# A helical minibinder against a cupin domain-containing protein from Xenophilus

The target was a cupin domain-containing protein from Xenophilus.

Target sequence: MAHAAGWPDFRNETFQSSTYPVTGSNGILALALNMEETRAMNRDLTSTPEGRQWLSSSREGTSGFRFQLNLIGAEYTDAYSVDLVQIDQGGGSETHIDDYNHAFYFLEGEGEVCIADERIATAPGVVIKIPAGVVHSVGNIGQAPLRFLTIYDPPRMRVAEVATGTYTETR

Starting binder sequence: MSAEEELEELEEAFEEFLEMIEEGASLDELVVQLRKFFAQAHEVKKKYGGDDPSVYIEIEEMLEIAKEEYIERVKEEKKKR

Predicted starting complex, target first:
């Protein structure tokens, strides 16, 4: 996927085949290069909650939404993207639609999703799929934070969204 | 086709949707047009929006307006029931 001039960019221009070309030829040096390349690749392929930034949505009609953007994003695939979402106690969205498909996989907390007049209680492991244009809302009905993954198709252009001020840092 | 031409086509689809809203088209007719507009908007945004922030913002503004108009019509229809 091409990246825009002026946008912050994680681009894949750096992950070309360097992990494969040198196979066992120059002893310690070849091993050292492969080990450093492997560690760099592992840092790009993994992340932990402590290192990820929470952002708040500034969208009207939502309350208490926080995001860790691009748990899986353009650095890995152009077919979908994945965020971690938290809705604080007492938070939720009003009824709306989205222009993308998305699905939720619930991790923690107690929530309620309304889809086309159907109310669905959440629990860890529950999956809810919401196509583009389908009317829905999501709310935290428990005392603990509601946390879930959101999978998007098409993928969200999160670098552009952050750059335009759609999301702000959580204090 | 150029970015300007593709944006003009997208704007035409957007304006058609707004006209359908004003003319009182049914929710079923509206959602069909809306999903076509969403798909087209995503294609243009993918093709040009990463390179040009003004294109990205223009498309997002159209998307936001279309979504707001549709959801308002949905709310109005529910009050009639």
């Amino acid at each position: 996927m091409a990246h825009a001039a002026g946008w912050p960019d994680f681009r894949n221009e750096t992950f070309q085949s360097s992990t494969y070309p040198v196979t066992g030829s120059n002893g310690i040096l070849a091993l050292a290069l492969n080990m450093e390349e492997t560690r760099a690749m592992n840092r790009d392929l993994t992340s932990t909650p402590e290192g990820r930034q929470w952002l708040s949505s500034s969208r009207e009609g939502t309350s208490g939404f926080r995001f860790q953007l691009n748990l899986i994003g353009a650095e890995y695939t152009d077919a979908y993207s994945v965020d971690l979402v938290q809705i604080d106690q007492g938070g939720g969205s009003e009824t709306h639609i989205d222009d993308y498909n998305h699905a939720f996989y619930f991790l923690e907390g107690e929530g309620e999703v309304c889809i086309a007049d159907e109310r669905i209680a959440t629990a860890p492991g529950v999956v809810i799929k919401i196509p583009a244009g389908v009317v829905h809302s999501v709310g935290n009905i428990g005392q603990a934070p509601l946390r879930f993954l959101t999978i998007y198709d098409p993928p969200r252009m999160r670098v552009a969204e952050v750059a335009t001020g759609t999301y702000t840092e959580t204090r | 086709m150029s970015a300007e031409e593709e944006l003009e086509e997208l704007e035409e689809a957007f304006e058609e949707f707004l006209e359908m809203i004003e003319e009182g088209a049914s929710l079923d007719e509206l959602v069909v047009q809306l999903r076509k507009f969403f798909a087209q908007a995503h294609e243009v945004k993918k093709k040009y929006g990463g390179d040009d922030p003004s294109v990205y913002i223009e498309i997002e503004e159209m998307l936001e307006i279309a979504k707001e108009e549709y959801i308002e019509r949905v709310k109005e229809e529910k009050k009639k029931r």

All structures and effects described here came from computation, and none was measured in an experiment.

## Around target Asp99

The first candidate, Leu63→Phe/Lys78→Ala, was predicted to destabilize the complex strongly relative to the starting binder, the initial reference. In binder helix 3, Phe63 rested against target Asp99 as leucine had, while Ala78 gave up the salt bridge to target Asp117. Binder Tyr56 also left target Ala160. The cost could not be assigned to either replacement alone.

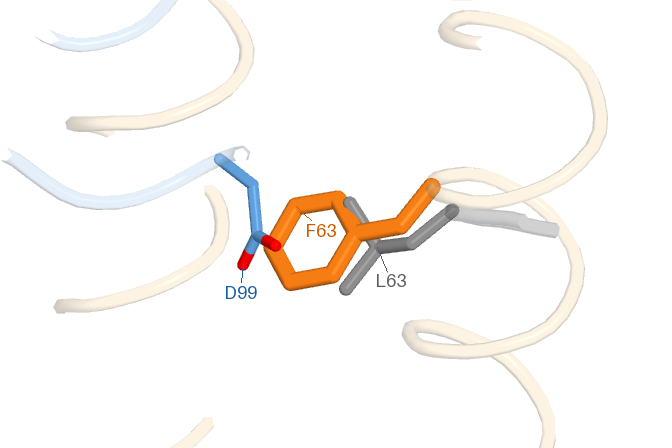
Leu63→Phe beside target Asp99, with the old side chain in gray, the new one in orange and target residues in blue. Dashes in these pictures mark polar contacts in a single prediction; the text counts only contacts that most of the models share.

Phe38→Lys/Asp51→Glu/Lys67→Ile was computed to be highly unfavorable, and no reliable binding mode emerged. In the reference, Phe38 of helix 2 lay against target Asp99, and Lys67 of helix 3 ran along target Ile97 and Asp98 and formed a salt bridge with Asp99. Asp51 had no lasting contact. Removing an aromatic surface and a complementary charge from the same loop may have been responsible.

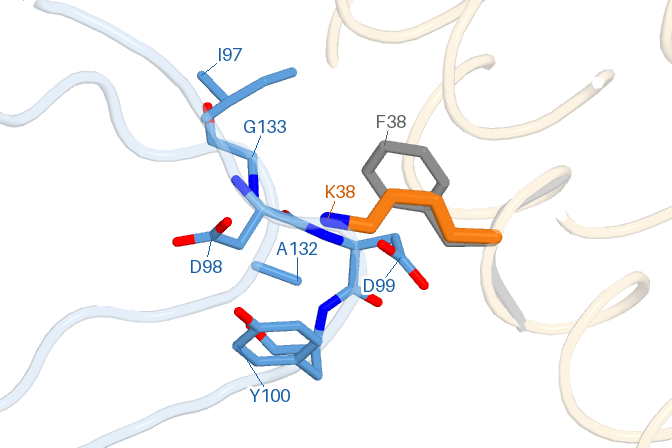
Phe38→Lys, overlaid on the reference pose, near target Ile97 to Tyr100, Ala132 and Gly133.

With Asp52→Tyr/Tyr56→Gly/Leu63→His, predicted affinity decreased sharply. Binder Tyr56 had covered target Met157, Ala160 and Thr164, whereas glycine, which lacks a side chain and tends to weaken helices, only grazed Val159 and Ala160. Binder position 52, in a loop, stayed clear of the target, and His63 remained against target Asp99. The binder shifted, and its His42 lost its hydrogen bonds to Asp99.

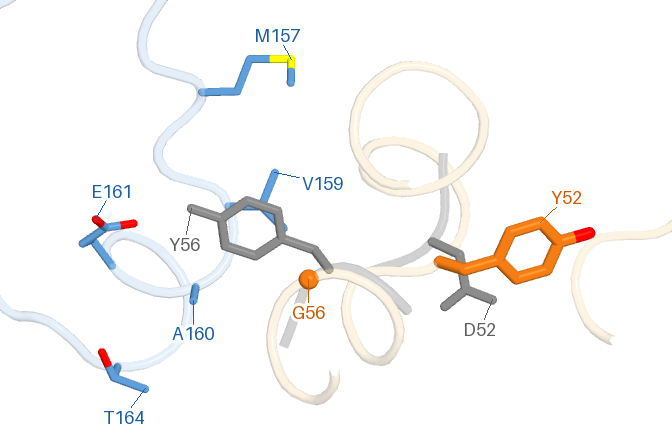
Tyr56→Gly and Asp52→Tyr with target Met157, Val159, Ala160, Glu161 and Thr164.

His42→Val/Val74→Tyr/Lys78→His left predicted affinity essentially unchanged, and the reference was retained. In helix 2, His42 had hydrogen-bonded to the side chain and backbone of target Asp99; valine kept only the packing against target Pro154. His78 made little contact with target Asp117. Tyr74, however, reached target Thr95 as well as Val135, and binder Arg35 moved its backbone hydrogen bond from target Ala132 to Gly133. Gains may have offset losses.

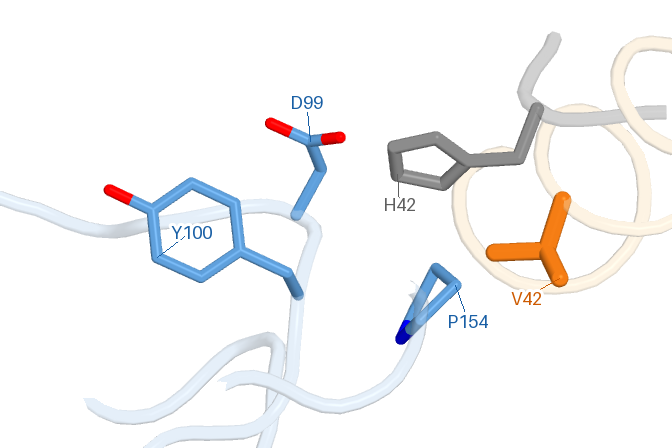
His42→Val beside target Asp99, Tyr100 and Pro154.

## Target Thr95 to Ile97 and the Gly133 loop

Leu63→His/Ile71→Val was predicted to destabilize the complex considerably. Ile71 of helix 3 had touched target Thr95, His96 and Val135, while the shorter valine met His96 and Ile97. His63 stayed against target Asp99, but binder His42 lost its hold on that residue. The same loss had accompanied His63 before, suggesting that this histidine might disturb the arrangement around the aspartate.

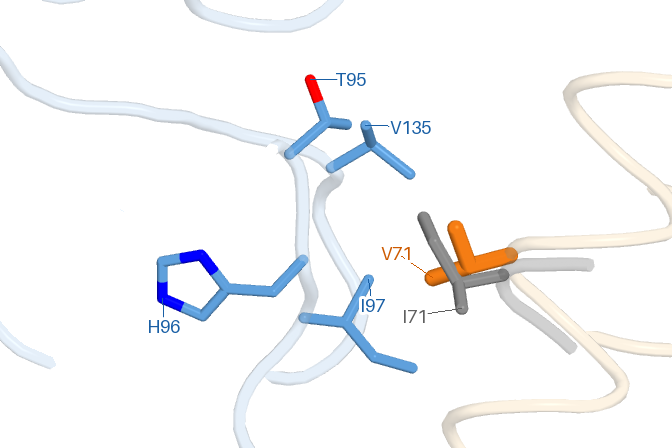
Ile71→Val with target Thr95, His96, Ile97 and Val135.

Tyr70→Gln/Ile71→Leu was computed to be favorable and became the reference. Gln70 lay against target Ile97 as tyrosine had, and Leu71 only brushed target Thr95, His96 and Ile97. The binder shifted so that its Arg35 packed against target Ala132 and its Phe38 against Ala132 and Gly133. This closer fit of helix 2 may have outweighed the loss of the Lys78 salt bridge and of binder Tyr56's contacts with target Met157 and Ala160.

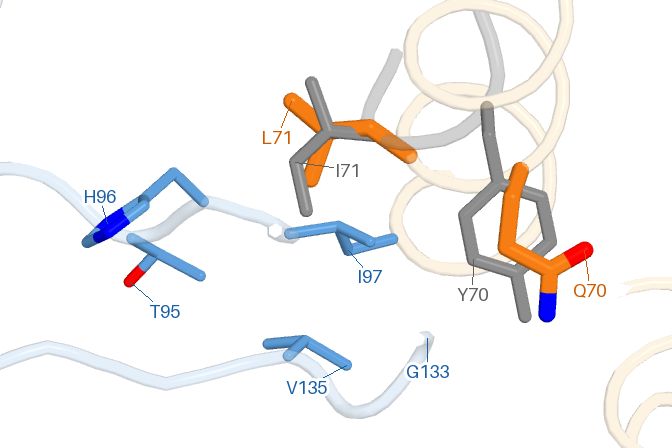
Ile71→Leu and Tyr70→Gln with target Thr95 to Ile97, Gly133 and Val135.

Predicted affinity decreased steeply with Phe38→Val/Lys78→Arg. Val38 still reached target Asp99 but not Ala132 or Gly133, which the phenyl ring had also covered. Arg78 formed a salt bridge with target Asp117 and a hydrogen bond to the backbone of Ala116. In the shifted pose, however, binder His42 lost its bond to the Asp99 side chain, and binder Glu60 approached that like charge. Valine was plausibly too small to span both target loops.

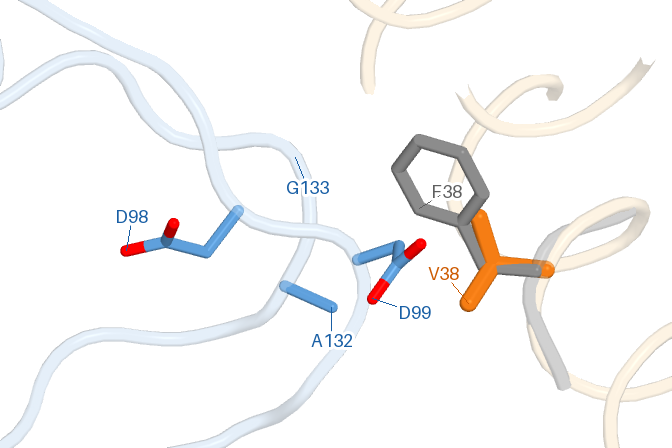
Phe38→Val with target Asp98, Asp99, Ala132 and Gly133.

Val31→Leu/Gly50→Lys/Leu63→Phe was predicted to stabilize the complex, and all three replacements were carried into the new reference. In helix 2, the longer Leu31 settled against target Gly133, which valine had scarcely reached; a glycine leaves backbone exposed for such packing. Lys50 skimmed target Met157, in place of a backbone hydrogen bond from Gly50 to target Arg171. Phe63 rested on target Asp99, binder Glu64 no longer sat near that like charge, and the Lys78 salt bridge returned. No replacement could be credited separately, but Phe63, present in the first candidate too, was evidently acceptable in this setting.

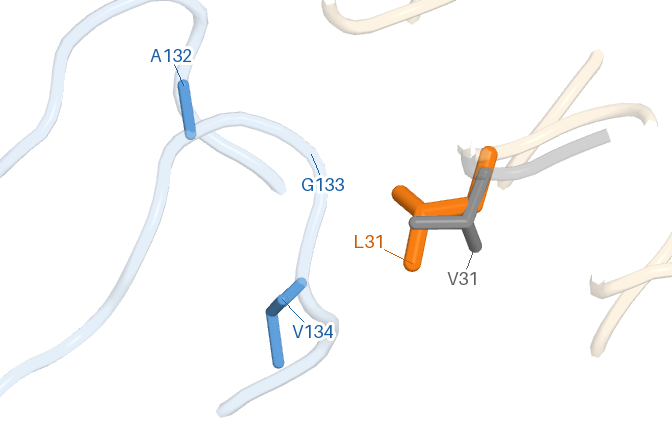
Val31→Leu beside target Ala132, Gly133 and Val134.

Leu31→Gln/Leu34→Ser was computed to be unfavorable. Both polar side chains hydrogen-bonded to the backbone of target Gly133, which Leu31 had covered and Leu34 had grazed, and Gln31 also bonded to the backbone of Val135. Yet the binder moved, breaking the bonds from its Arg35 to target Ala132 and from its His42 to the Asp99 side chain. The new hydrogen bonds apparently did not repay the old ones.

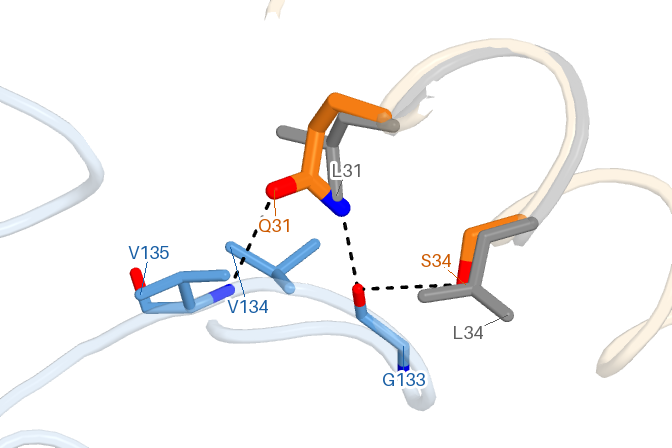
Leu31→Gln and Leu34→Ser near target Gly133 to Val135, with the reference binder overlaid on the new pose.

## The target-facing sides of helices 2 and 3

Phe63→Tyr/Leu71→Gln was predicted to be severely destabilizing, and the binder could not be placed with confidence. The replacements added a hydroxyl to the ring beside target Asp99 and an amide where leucine had lightly touched target Thr95, Ile97 and Val135. Burying polar groups without partners is costly, although that explanation could not be checked without a dependable structure.

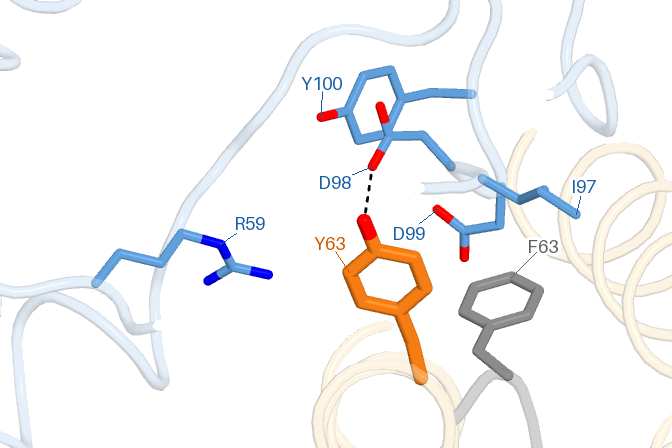
Phe63→Tyr near target Arg59 and Ile97 to Tyr100.

For Lys50→Asn/Phe63→Tyr/Val74→Ala, predicted affinity decreased greatly. Tyr63 touched target Ile97 in addition to Asp99, Ala74 lost valine's packing against target Val135, and Asn50 traded a faint contact with target Met157 for one with Arg171. The pose changed enough to separate binder Leu31 from target Gly133 and to break the bonds from binder Arg35 and His42 to the target backbone. New polar contacts from binder Lys45 and Gln70 seemingly did not compensate.

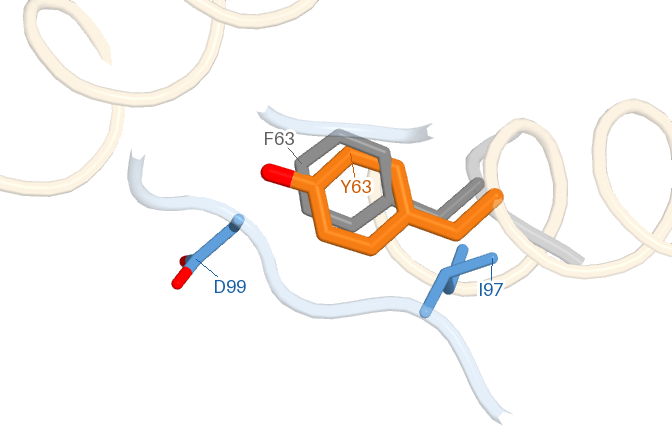
Phe63→Tyr with target Ile97 and Asp99, the reference binder overlaid on the new pose.

Leu31→Ser/Arg35→Tyr/Phe38→Tyr was computed to be very unfavorable. Arg35 had hydrogen-bonded to target Asn101 and the backbone of Ala132. The binder now adopted a different pose, with Tyr35 against target Ile115, Ala116, Glu118, Pro131 and Val134. Tyr38 left target Asp99 for Pro131 and Val134, and Ser31 moved from Gly133 to Val134 and Val135. Together, the original side chains had probably held helix 2 in register.

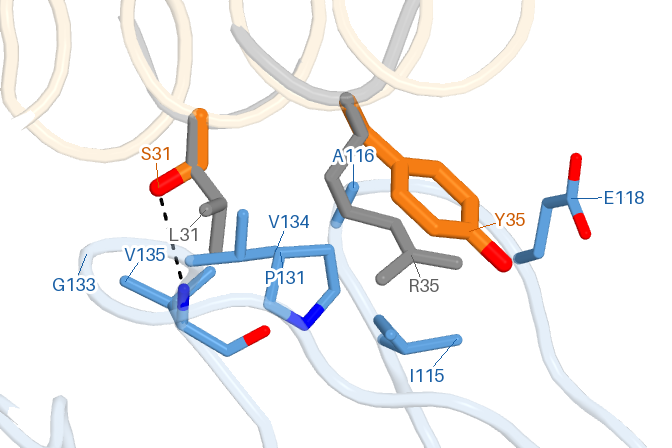
Arg35→Tyr and Leu31→Ser near target Ile115, Ala116, Glu118, Pro131 and Gly133 to Val135, with the reference binder overlaid on the new pose.

Lys45→Met/Phe63→Leu/Gln70→Phe was predicted to destabilize the complex. Met45 did not maintain lysine's contact with target Met157, while Leu63 and Phe70 kept their predecessors' partners, target Asp99 and Ile97. Binder Phe38 slipped off target Gly133. The ring at position 70 thus found no additional partner, though its own effect was not isolated.

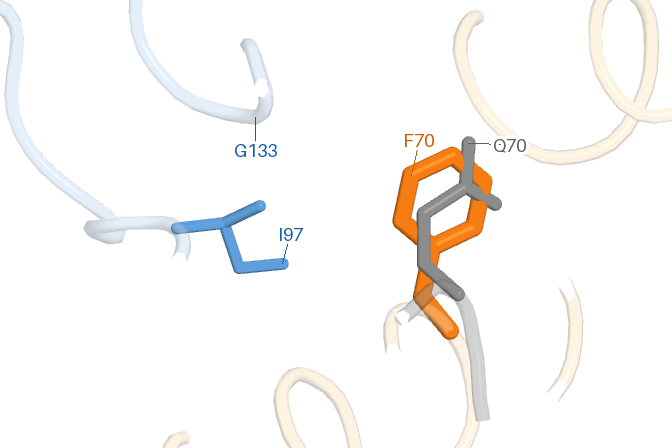
Gln70→Phe with target Ile97 and Gly133.

## Target Asp99, Asp117 and Asp78

Predicted affinity also decreased with Phe63→His/Lys78→Arg. His63 added a hydrogen bond to target Asp99, and Arg78 kept the salt bridge to target Asp117 while bonding to the backbone of Ala116. Binder Phe38 again lost target Gly133, but the contacts otherwise offered little explanation.

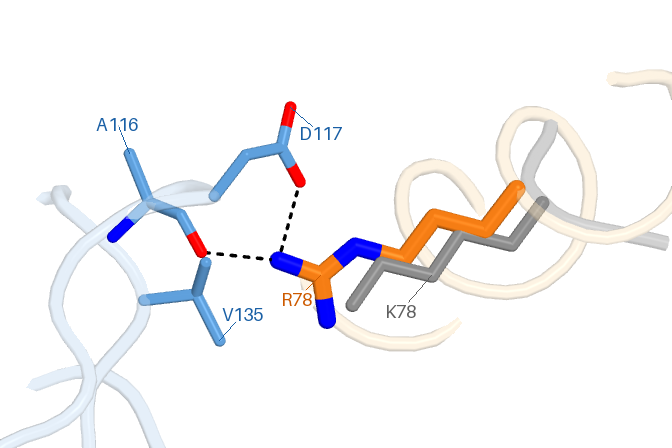
Lys78→Arg with target Ala116, Asp117 and Val135.

His42→Asn/Phe63→His/Leu71→Gln was computed to be strongly unfavorable and yielded no trustworthy pose. It altered two side chains that had met target Asp99 and made position 71 polar. Both candidates containing Gln71 lacked a reliable pose, which hinted that the target's Thr95, Ile97 and Val135 suited a nonpolar neighbor, though both also changed Phe63.

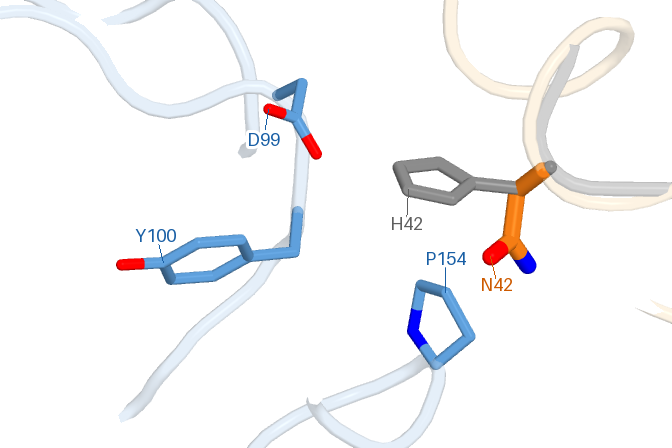
His42→Asn, overlaid on the reference pose, near target Asp99, Tyr100 and Pro154.

Leu31→Lys/Lys78→Met was predicted to be destabilizing. Lys31 made no persistent contact where leucine had covered target Gly133, and Met78 touched target Asp117 but could not pair with its charge. Either loss could have contributed.

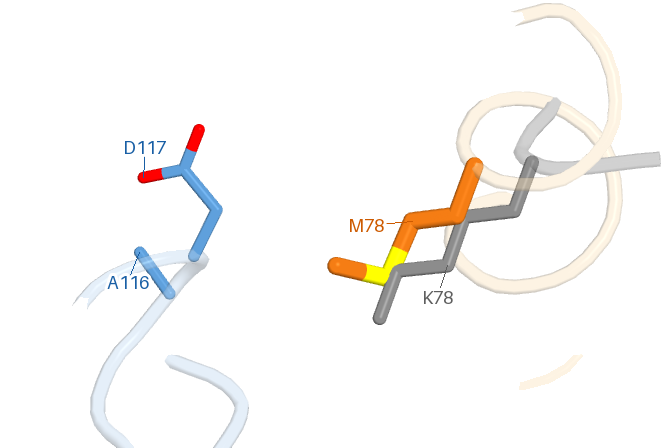
Lys78→Met beside target Ala116 and Asp117.

Lys46→Arg/Glu72→Lys was computed to be about neutral and was not carried forward. Binder Lys46 had only skimmed target Asp78, Arg46 had no stable partner, and position 72 stayed off the interface. The salt bridge from binder Lys78 to target Asp117 disappeared, suggesting again that it was dispensable.

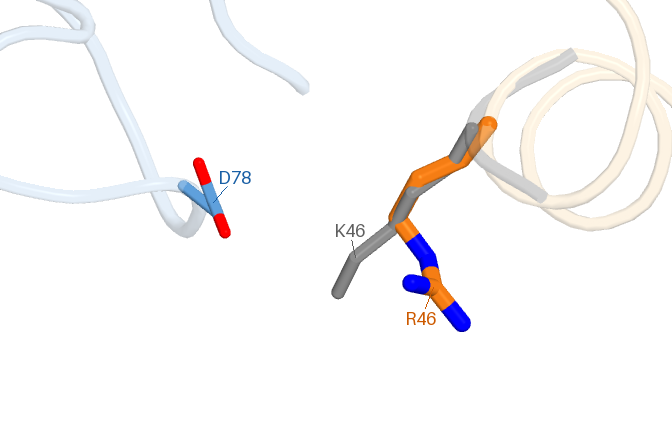
Lys46→Arg near target Asp78.

With Arg35→Met/His42→Leu, predicted affinity decreased. Met35 lay against target Pro131 and Val134 instead of bonding to Asn101 and Ala132, and Leu42 kept target Pro154 but lost Asp99. The binder shifted, bringing its Lys45 near target Arg171 and its Glu60 near Asp99, both like-charge pairs. Nonpolar packing appeared to be a poor substitute when both hydrogen-bonding side chains went at once.

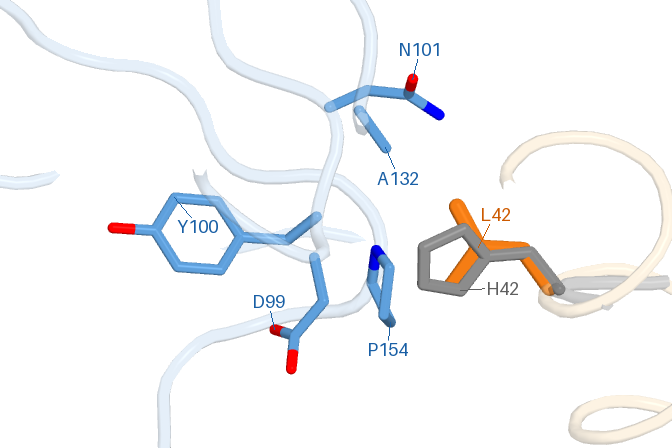
His42→Leu near target Asp99 to Asn101, Ala132 and Pro154, with the reference binder overlaid on the new pose.

## The interface as a whole

The best design combined Val31→Leu/Gly50→Lys/Leu63→Phe/Tyr70→Gln/Ile71→Leu. Its interface was modelled with confidence, and its predicted affinity exceeded that of the starting binder.

Final binder sequence: MSAEEELEELEEAFEEFLEMIEEGASLDELLVQLRKFFAQAHEVKKKYGKDDPSVYIEIEEMFEIAKEEQLERVKEEKKKR

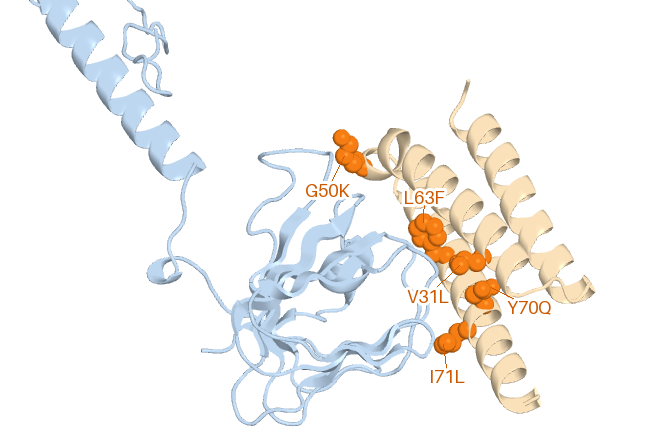
The final complex, with the target in pale blue, the binder in pale orange and side chains that differ from the start as orange spheres.

The predictions favored a binder that held two target loops together, Ile97 to Asp99 and Ala132 to Val135. On helix 2, this meant nonpolar Leu31 over Gly133, the hydrogen-bond donor Arg35 at Asn101 and Ala132, and the Phe38 ring spanning both loops. His42 bonded to Asp99, although valine was tolerated there in one combination. On helix 3, the favored set was Phe63 and positively charged Lys67 at Asp99, Gln70 against Ile97, and nonpolar Leu71 and Val74 near Val135. Binder Lys45 and Tyr56 covered target Met157, while the Lys78 salt bridge to Asp117 appeared optional.

The predictions disfavored combinations with polar residues at binder positions 31 or 71, histidine or tyrosine at 63, loss of Phe38 or Arg35, or glycine at 56. Because replacements always came in groups, these preferences remained inferences. Added hydrogen bonds were generally not rewarded when helix 2 lost its existing contacts with the two loops.